# Designing an antibody Fv against HprK-related kinase A

The target is HprK-related kinase A from Pseudomonadota, possibly one domain of it: MSSLAGTVSALAPDVFAERLREGLGLRIGPFDFRLRVRVPGLAHALHSLYGAHPVLDDERVFHGHVSLDEVRARWPGSPRRVRFRVDGRRPHEDRPIGHALAVLEWGLNLVIALRFHGWLLLHAAVLERDGRALVMPAMPGHGKTTLCAALAHRGWRLLSDEFGIVRPGSTDFVPLPRPMP

The starting Fv, numbered sequentially along each chain: VH: DVQLQESGPSLVKPSQTLSLTCSVTGDSITDGSWSWIRKFPGNRLEYMGYVYYGGKTSYNPSLKSRISITRDTSKNQYYLDLNSVTTEDTATYYCANNIRGYWGQGTLVTVSA VL: DIVLTQSPATLSVTPGNSVSLSCRASQSVGVDQHWYQQKSHESPRLLIKFASRRASGIPSRFSGSGSGTDFTLSINSVETEDFGMYFCQQLYGNTRTFGGGTKLEIK

Here is the predicted structure of the unmutated complex.
């Protein structure tokens, strides 16, 4: 029996990093993404943070093609920046390299928001324990992220920290796990 | 335009430590994995180990008791130390980022009394 | 250790013909498999990464296929510059091994 056949943690860190530089299929909840990441050091963090997520072959249709690249410095001493693309398009301007992980995770959420027209998309954090969901809709700045982290440490499984996904006609939430900040 | 260059002795006596340096230009060793691989007489290749992000290492289990791979990011160099060598360690030693396909020219090291 | 068995050990071919080289792993390595070419007195040259992806600058006559335990390197219309040794490598997990090589030589 091999758990190594299907998840990020089964790949050596440098193999994961190189596959990610060329494009890697990754399942996050019900969504299949193709990620290409060319930002020094970021693959190491992603290897740890996404270790349990399934790795996908190239022979499928992905919900979104996402890339994050370091932008070539114009001259020595230029601020280092990253460029996000989804399906070949730039939805926002380049961002500081220190924000690379946050930019990538925001971009994945953008793909979910744009592609998920047939399901109810609730702007809320969703946690689970014992088959029940806690839905926390909140305005920015209301301490939702801090409370989610505290509840996760106390046995609640985080299904999503930004979007809850419900099939039409159902009260069951679809998992969309992300690493907590 | 990434280049790797091995340097060190071409002759080492048995029981001594084989020490090699890989100098890297055109890429930073702070990212990716940087390996040592050797080729024995008879065309057999053996992966020895690498140093990776944060200085973490991974070694071939058959060499684990004798091998050390370290780096100096300020010089953009990484190093091989292979302890207690025997004549069976005679080989051409390559430094490489074999995931990305960068290889040095190789250096023949002979272990002989 | 994961053993890679390459066959044939030597393959003689007339330029212009096509050939296939085999690599079989003793257990599944998924697609974590590379092909290298090494000519006399040269460093290894990466041809195919991750079973099927041509490395940068590699001519289209080279292609790779397979997954799991069985991998194939195909060279369509062999050219005189293609003669030399070909090595299979697996990179599954933290273990890494090379095959024994296939010598491609002129017939």
């Amino acid at each position: 029996m091999s758990s190594l056949a299907g998840t990020v943690s089964a790949l050596a860190p440098d193999v994961f990093a190189e596959r990610l530089r060329e494009g890697l299929g990754l399942r996050i909840g019900p969504f299949d993404f193709r990620l290409r990441v060319r930002v020094p050091g970021l693959a190491h963090a992603l290897h740890s943070l996404y270790g349990a997520h399934p790795v996908l072959d190239d022979e499928r249709v992905f919900h979104g093609h996402v890339s994050l690249d370091e932008v070539r410095a114009r001259w020595p001493g230029s601020p280092r920046r990253v460029r996000f693309r989804v399906d070949g398009r730039r939805p926002h301007e380049d961002r500081p390299i220190g924000h690379a992980l946050a930019v990538l995770e925001w971009g994945l959420n953008l793909v979910i928001a744009l592609r998920f027209h047939g399901w109810l998309l609730l702007h809320a954090a969703v946690l689970e324990r014992d088959g029940r969901a806690l839905v926390m809709p909140a305005m920015p700045g209301h301490g939702k992220t801090t409370l989610c982290a505290a509840l996760a440490h106390r046995g609640w499984r985080l299904l999503s920290d930004e979007f809850g996904i419900v099939r039409p006609g159902s009260t069951d939430f679809v998992p969309l796990p992300r690493p907590m900040p | 335009d990434v280049q790797l260059q091995e340097s060190g002795p071409s002759l080492v006596k048995p029981s001594q430590t084989l020490s090699l340096t890989c100098s890297v230009t055109g890429d930073s060793i702070t990212d990716g994995s940087w390996s040592w691989i050797r080729k024995f007489p008879g065309n057999r290749l053996e992966y020895m180990g690498y140093v990776y992000y944060g200085g973490k290492t991974s070694y071939n289990p058959s060499l684990k008791s004798r091998i050390s791979i370290t780096r100096d990011t300020s010089k953009n160099q990484y190093y091989l130390d292979l302890n207690s060598v025997t004549t069976e360690d005679t080989a051409t030693y390559y430094c490489a980022n074999n995931i990305r396909g960068y290889w040095g020219q190789g250096t023949l090291v002979t272990v002989s009394a | 250790d994961i053993v890679l068995t390459q066959s044939p050990a030597t393959l003689s071919v007339t330029p212009g013909n096509s050939v296939s080289l085999s690599c079989r792993a003793s257990q599944s390595v998924g697609v974590d498999q590379h092909w290298y070419q090494q000519k006399s007195h040269e460093s290894p040259r990466l041809l195919i990464k991750f079973a099927s992806r041509r490395a940068s600058g590699i001519p289209s006559r080279f292609s790779g296929s397979g997954s799991g335990t069985d991998f194939t390197l195909s060279i369509n219309s062999v050219e005189t510059e293609d003669f030399g040794m070909y090595f299979c490598q697996q990179l599954y997990g933290n273990t890494r091994t090379f095959g024994g090589g296939t010598k491609l030589e002129i017939k």

All structures and binding outcomes here are computed predictions, not assay results.

## Around target P13, D14 and V15

Problem 1. A mutant combines heavy-chain Y52F and Y53F with light-chain Y92L. Y52 rests against target P13 and D14 and hydrogen-bonds to the P13 backbone, Y53 lies against target G41 and H44, and Y92 has no stable contact. Is this combination expected to enhance or reduce affinity?

Solution. It is expected to do neither, so the starting design stays. F52 keeps only the P13 contact, F53 keeps both partners, and L92 grazes target A10, while light-chain L91 loses its packing against target V15. The two heavy-chain hydroxyls appear dispensable here.

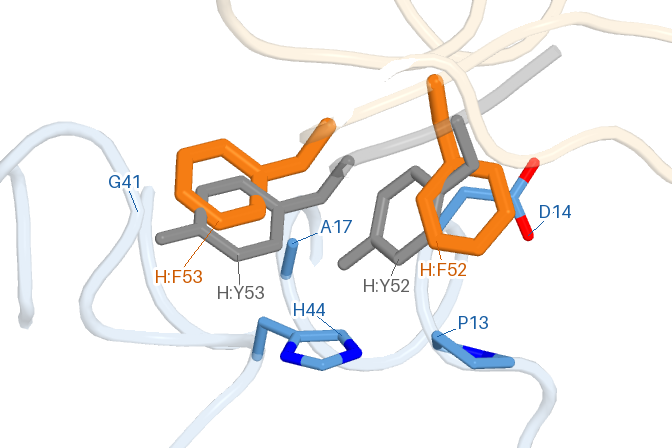
Heavy-chain Y52F and Y53F near target P13, D14, G41 and H44, with old side chains gray, new ones orange and target residues blue. Each close-up shows one of several predicted models, with close polar atoms joined by dashes; the text follows the consensus of the predictions, so the two can differ.

Problem 2. Heavy-chain D31 contacts target P40, light-chain L91 contacts target V15, and light-chain R96 forms a salt bridge with target D14. If the design acquires D31I, L91M and R96N, which way would binding move?

Solution. Sharply downward, most likely, and the mutant is discarded. No reliable bound structure emerges. Removing the positive charge opposite D14 is a plausible cause, but the three substitutions cannot be separated.

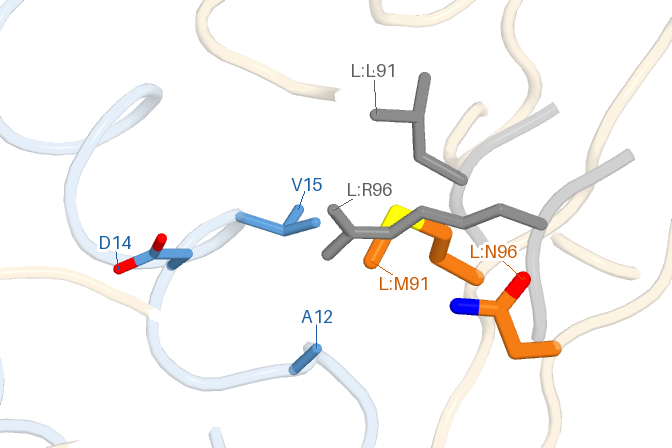
Light-chain L91M and R96N near target A12, D14 and V15.

Problem 3. Heavy-chain I99 sits against target D14, V15 and E18. Light-chain V31 just reaches target R19, and light-chain Q33 has no lasting contact. Is the I99L, V31I, Q33L mutant predicted to bind less well than the best design so far?

Solution. No, it is predicted to bind better, and all three substitutions carry forward. L99 keeps the same partners, I31 now packs against R19, and L33 stays off the target. Light-chain L91 loosens from V15. The extra carbon of I31 may help by covering the arginine's aliphatic stem, though its contribution is not isolated.

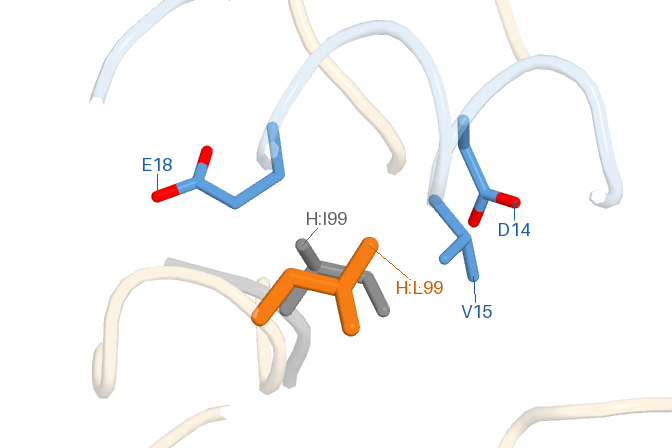
Heavy-chain I99L beside target D14, V15 and E18.

Problem 4. Heavy-chain N97, in CDR-H3, makes no stable target contact. Is N97W likely to hurt the interaction?

Solution. No, the predicted interaction stays about the same, and the mutant is not kept. W97 also misses the target, which may explain why its bulk matters little. Heavy-chain R100 gains packing against target E18, while heavy-chain K56 loses it against target H44.

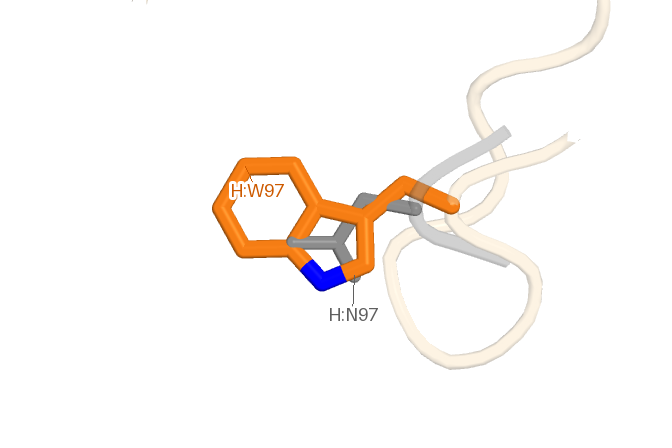
Heavy-chain N97W, with no target residue close enough to draw.

Problem 5. Heavy-chain S33, in CDR-H1, touches and hydrogen-bonds to target D14. Relative to the best design so far, would S33T be expected to raise or lower binding?

Solution. Lower it, most likely, so serine stays. T33 keeps both interactions, but three other heavy-chain residues lose packing: Y50 against target D14, K56 against target H44 and L99 against target V15. The added methyl group probably crowds a snug site and displaces its neighbours.

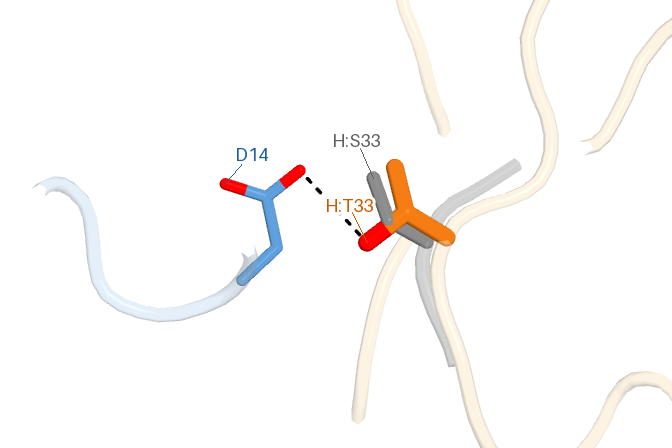
Heavy-chain S33T beside target D14.

## The light-chain loops and the interface margins

Problem 6. Light-chain D32, in CDR-L1, forms a salt bridge with target R19. Describe how the D32Y mutant is predicted to bind compared with the best design so far.

Solution. It is predicted to bind more tightly and is kept. Y32 packs against target L11, V15, R19 and D57 and hydrogen-bonds to D57. Light-chain I31 shifts from R19 to D57, light-chain F50 leaves V15, and light-chain R53 loses a salt bridge to target D58. Broad ring contact plus a hydrogen bond apparently outweighs the lost charge pairs.

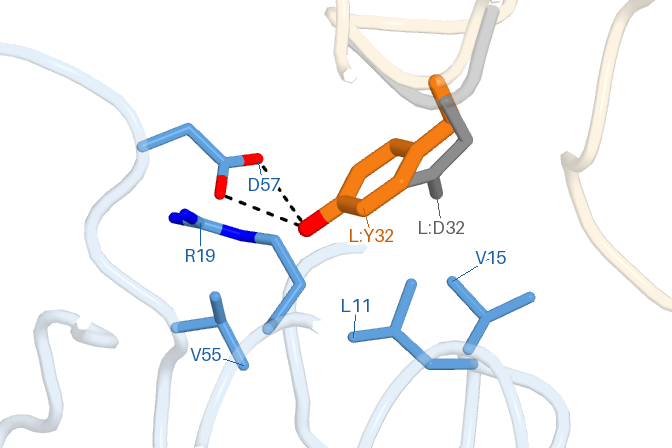
Light-chain D32Y among target L11, V15, R19, V55 and D57.

Problem 7. Heavy-chain N97W returns with light-chain L91D and Y92L. Of the old residues, only L91 reaches the target, brushing its V15. Is this set expected to be affinity-enhancing or affinity-reducing?

Solution. It is expected to be enhancing, and all three carry forward. D91 packs against V15, L92 grazes target L11, and W97 still has no stable contact. Light-chain I31 regains target R19. In the heavy chain, Y52 loses its hydrogen bond to target P13, and Y53 and K56 lose packing against target G41 and H44, respectively. N97W alone is neutral in Problem 4, which hints at the light-chain pair, but the contacts do not clearly explain the gain.

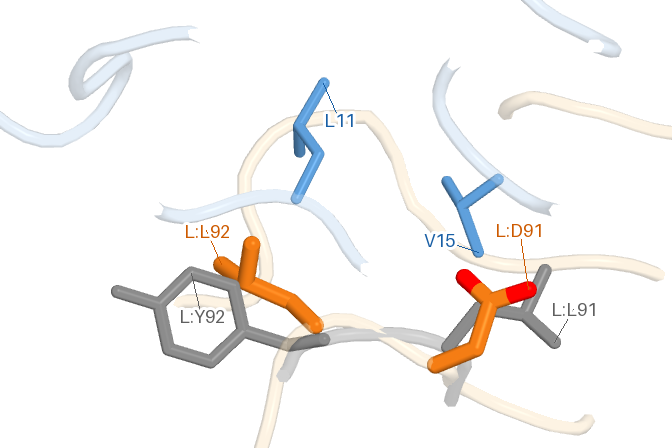
Light-chain L91D and Y92L near target L11 and V15.

Problem 8. Heavy-chain S58 and N98 and light-chain S52 all lack lasting target contacts. If the best design so far acquires S58A, N98T and S52T, which direction would binding move?

Solution. Probably nowhere: predicted binding stays flat, and none is adopted. The new side chains also stay clear of the target, so these mild changes presumably have little to act on.

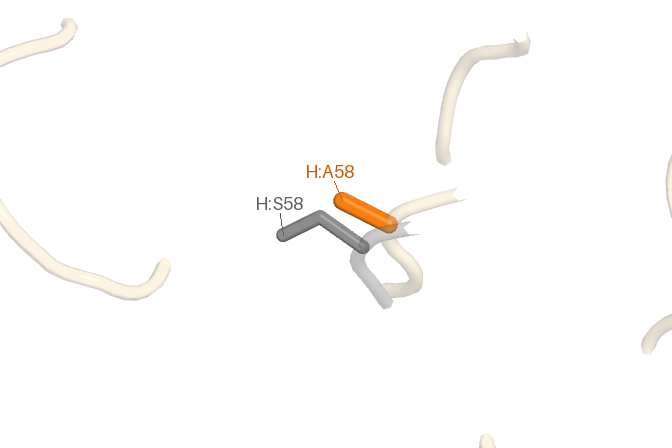
Heavy-chain S58A, with no target residue near enough to show.

## The charged contacts and surrounding loops

Problem 9. Heavy-chain Y52 rests on target P13, light-chain R96 pairs with target D14, and light-chain S28 has no regular partner. Is the Y52L, S28L, R96H mutant predicted to bind less well than the best design so far?

Solution. Yes, far less well in the prediction, and it is dropped. L52 contacts P13 and D14, L28 remains unengaged, and H96 offers D14 a hydrogen bond in place of the salt bridge. Heavy-chain S33 loses its hydrogen bond to D14, and heavy-chain R100 its salt bridge to target E18. Histidine, shorter and mostly neutral, may be a poor stand-in for arginine, although the other substitutions could contribute.

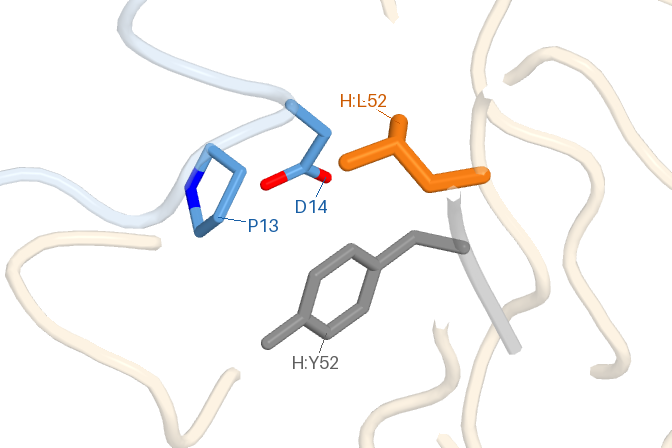
Heavy-chain Y52L beside target P13 and D14.

Problem 10. In the light chain, I31 contacts target R19 and D57, Y32 covers target L11, V15, R19 and D57, and framework K49 forms salt bridges with target E18 and E22. Are I31P, Y32F and K49Q together likely to hurt the interaction?

Solution. Yes, they are predicted to hurt it and are not kept. P31 touches target L4 instead, F32 retains only L11 and V15, and Q49 disengages, though light-chain F50 gains contact with E22. Losing the lysine's charge and the hydroxyl that bonds to D57 could both matter, as could proline's constraint on the loop.

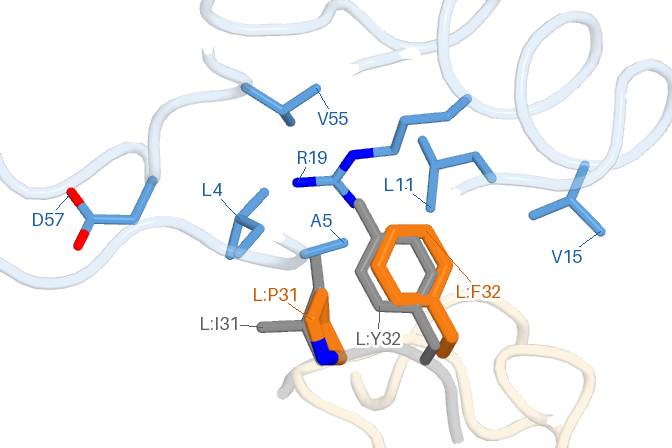
Light-chain Y32F and I31P near target L4, L11, V15, R19 and D57.

Problem 11. Heavy-chain R100 pairs with target E18 while lying against the like-charged target R21. Heavy-chain Y52 touches target P13, and light-chain R96 pairs with target D14. Would Y52G, R100Y and R96G be expected to raise or lower binding?

Solution. Lower it greatly, most likely, so the design is unchanged. Neither glycine holds a target contact, Y100 only skims target A17, E18 and E22, and the Fv shifts position. Removing two salt bridges and a ring probably leaves too little to anchor it on this helix.

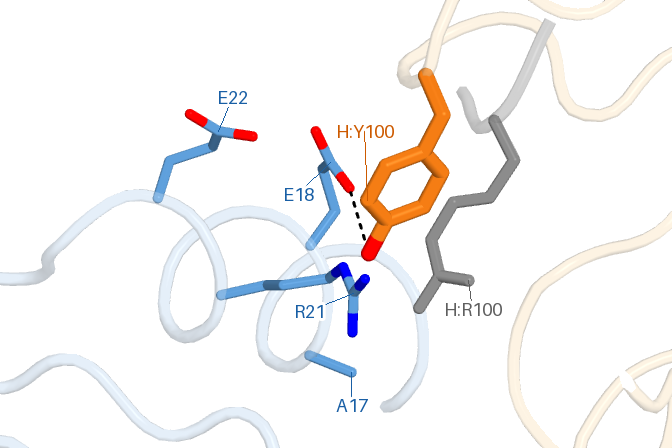
Heavy-chain R100Y near target A17, E18, R21 and E22.

Problem 12. In the heavy chain, S33 hydrogen-bonds to target D14, Y52 touches target P13, and Y53 touches target H44. Describe the predicted binding of the S33D, Y52F, Y53V mutant compared with the best design so far.

Solution. It is predicted to bind far more weakly and is rejected. The Fv cannot be placed reliably, so new contacts are unknown. Repulsion between D33 and target D14 is a reasonable suspect, and valine may also be too short to replace the ring at H44.

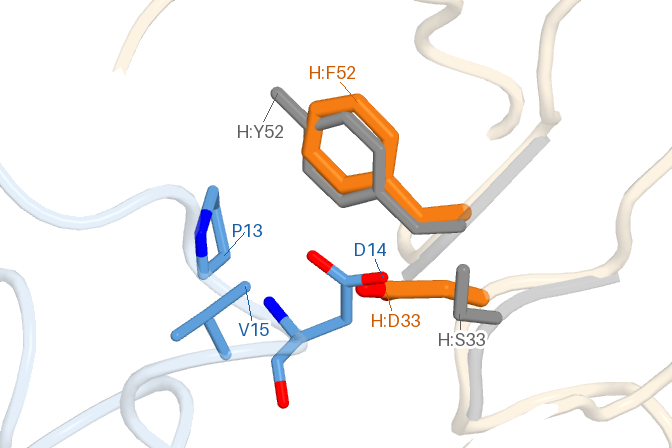
Heavy-chain S33D and Y52F, laid onto the earlier design's pose, near target P13, D14 and V15.

Problem 13. Heavy-chain Y50 and Y52 lie against target D14 and P13, respectively, and light-chain Y32 spans target L11, V15, R19 and D57. Are Y50P, Y52L and Y32W expected to enhance or reduce affinity?

Solution. They are expected to reduce it greatly and are discarded. The Fv moves, and none of the new residues keeps a stable contact. Heavy-chain R100 loses its salt bridge to target E18, and light-chain I31 leaves target R19. Proline may distort the strand entering CDR-H2, or tryptophan may overfill the tyrosine's site.

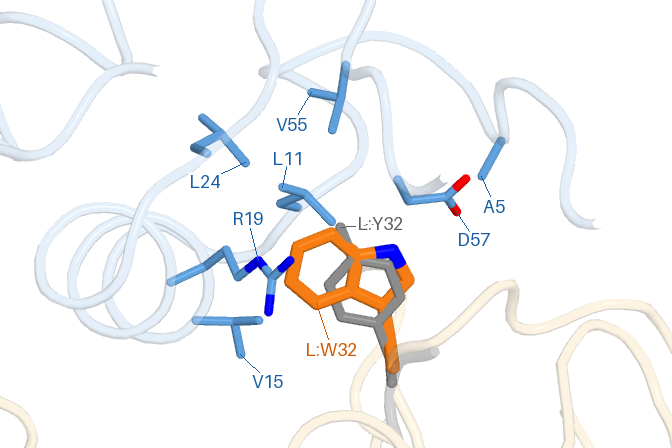
Light-chain Y32W near target L11, V15, R19 and D57.

Problem 14. Heavy-chain N98, in CDR-H3, has no lasting target contact. If the best design so far acquires N98T alone, which way would binding move?

Solution. Predicted binding stays about level, and asparagine remains. T98 makes no stable contact either, consistent with Problem 8. Heavy-chain Y50 loses its packing against target D14, apparently at little cost.

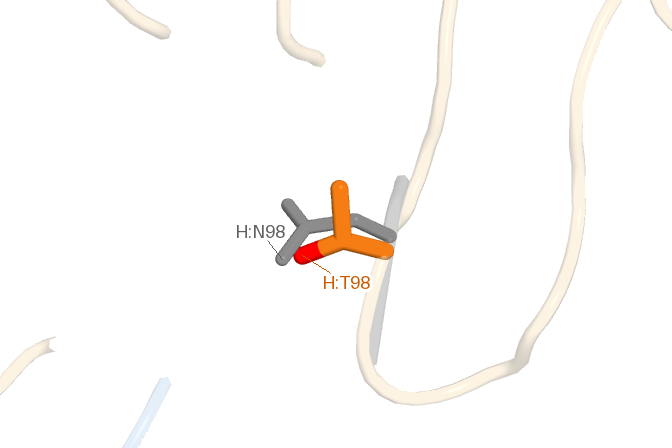
Heavy-chain N98T, with no target residue within drawing range.

## The whole interface

The best design overall comes from Problem 7 and is predicted to bind far better than the start, with a confidently modelled interface. It carries heavy-chain N97W and I99L and light-chain V31I, D32Y, Q33L, L91D and Y92L.

Its sequence: VH: DVQLQESGPSLVKPSQTLSLTCSVTGDSITDGSWSWIRKFPGNRLEYMGYVYYGGKTSYNPSLKSRISITRDTSKNQYYLDLNSVTTEDTATYYCAWNLRGYWGQGTLVTVSA VL: DIVLTQSPATLSVTPGNSVSLSCRASQSVGIYLHWYQQKSHESPRLLIKFASRRASGIPSRFSGSGSGTDFTLSINSVETEDFGMYFCQQDLGNTRTFGGGTKLEIK

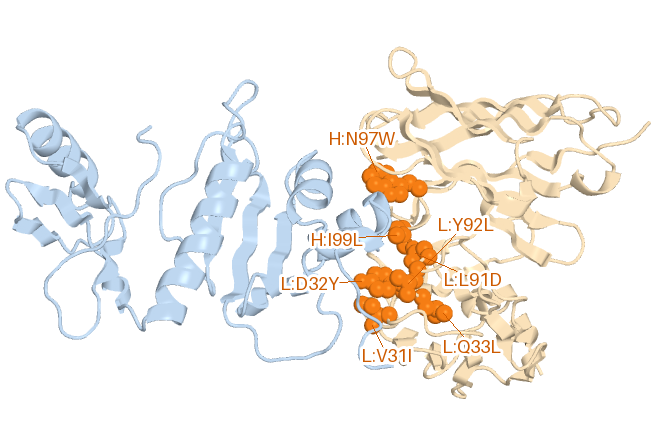
The final complex, with the target pale blue, the binder pale orange and side chains that differ from the start as orange spheres.

The predictions favor positive side chains facing the target's acidic helix: light-chain R96 at target D14, heavy-chain R100 at target E18, and light-chain K49 at target E18 and E22. Every mutant replacing one of these fares worse, though each carries other substitutions too. Beside target D14, heavy-chain position 33 appears to need a small, uncharged hydrogen-bond donor, with serine preferred even over threonine.

They also favor tyrosine at light-chain 32, the only improvement traced to a single substitution, where it covers target L11, V15 and R19 and bonds to target D57. Aliphatic side chains at light-chain 31 and heavy-chain 99 and aromatic rings at heavy-chain 50, 52 and 53 supply further packing, though their separate contributions are untested.

The predictions argue against removing those positive charges, adding bulk or negative charge at heavy-chain 33, or replacing several interface rings at once. Mild substitutions away from the target offer little by themselves.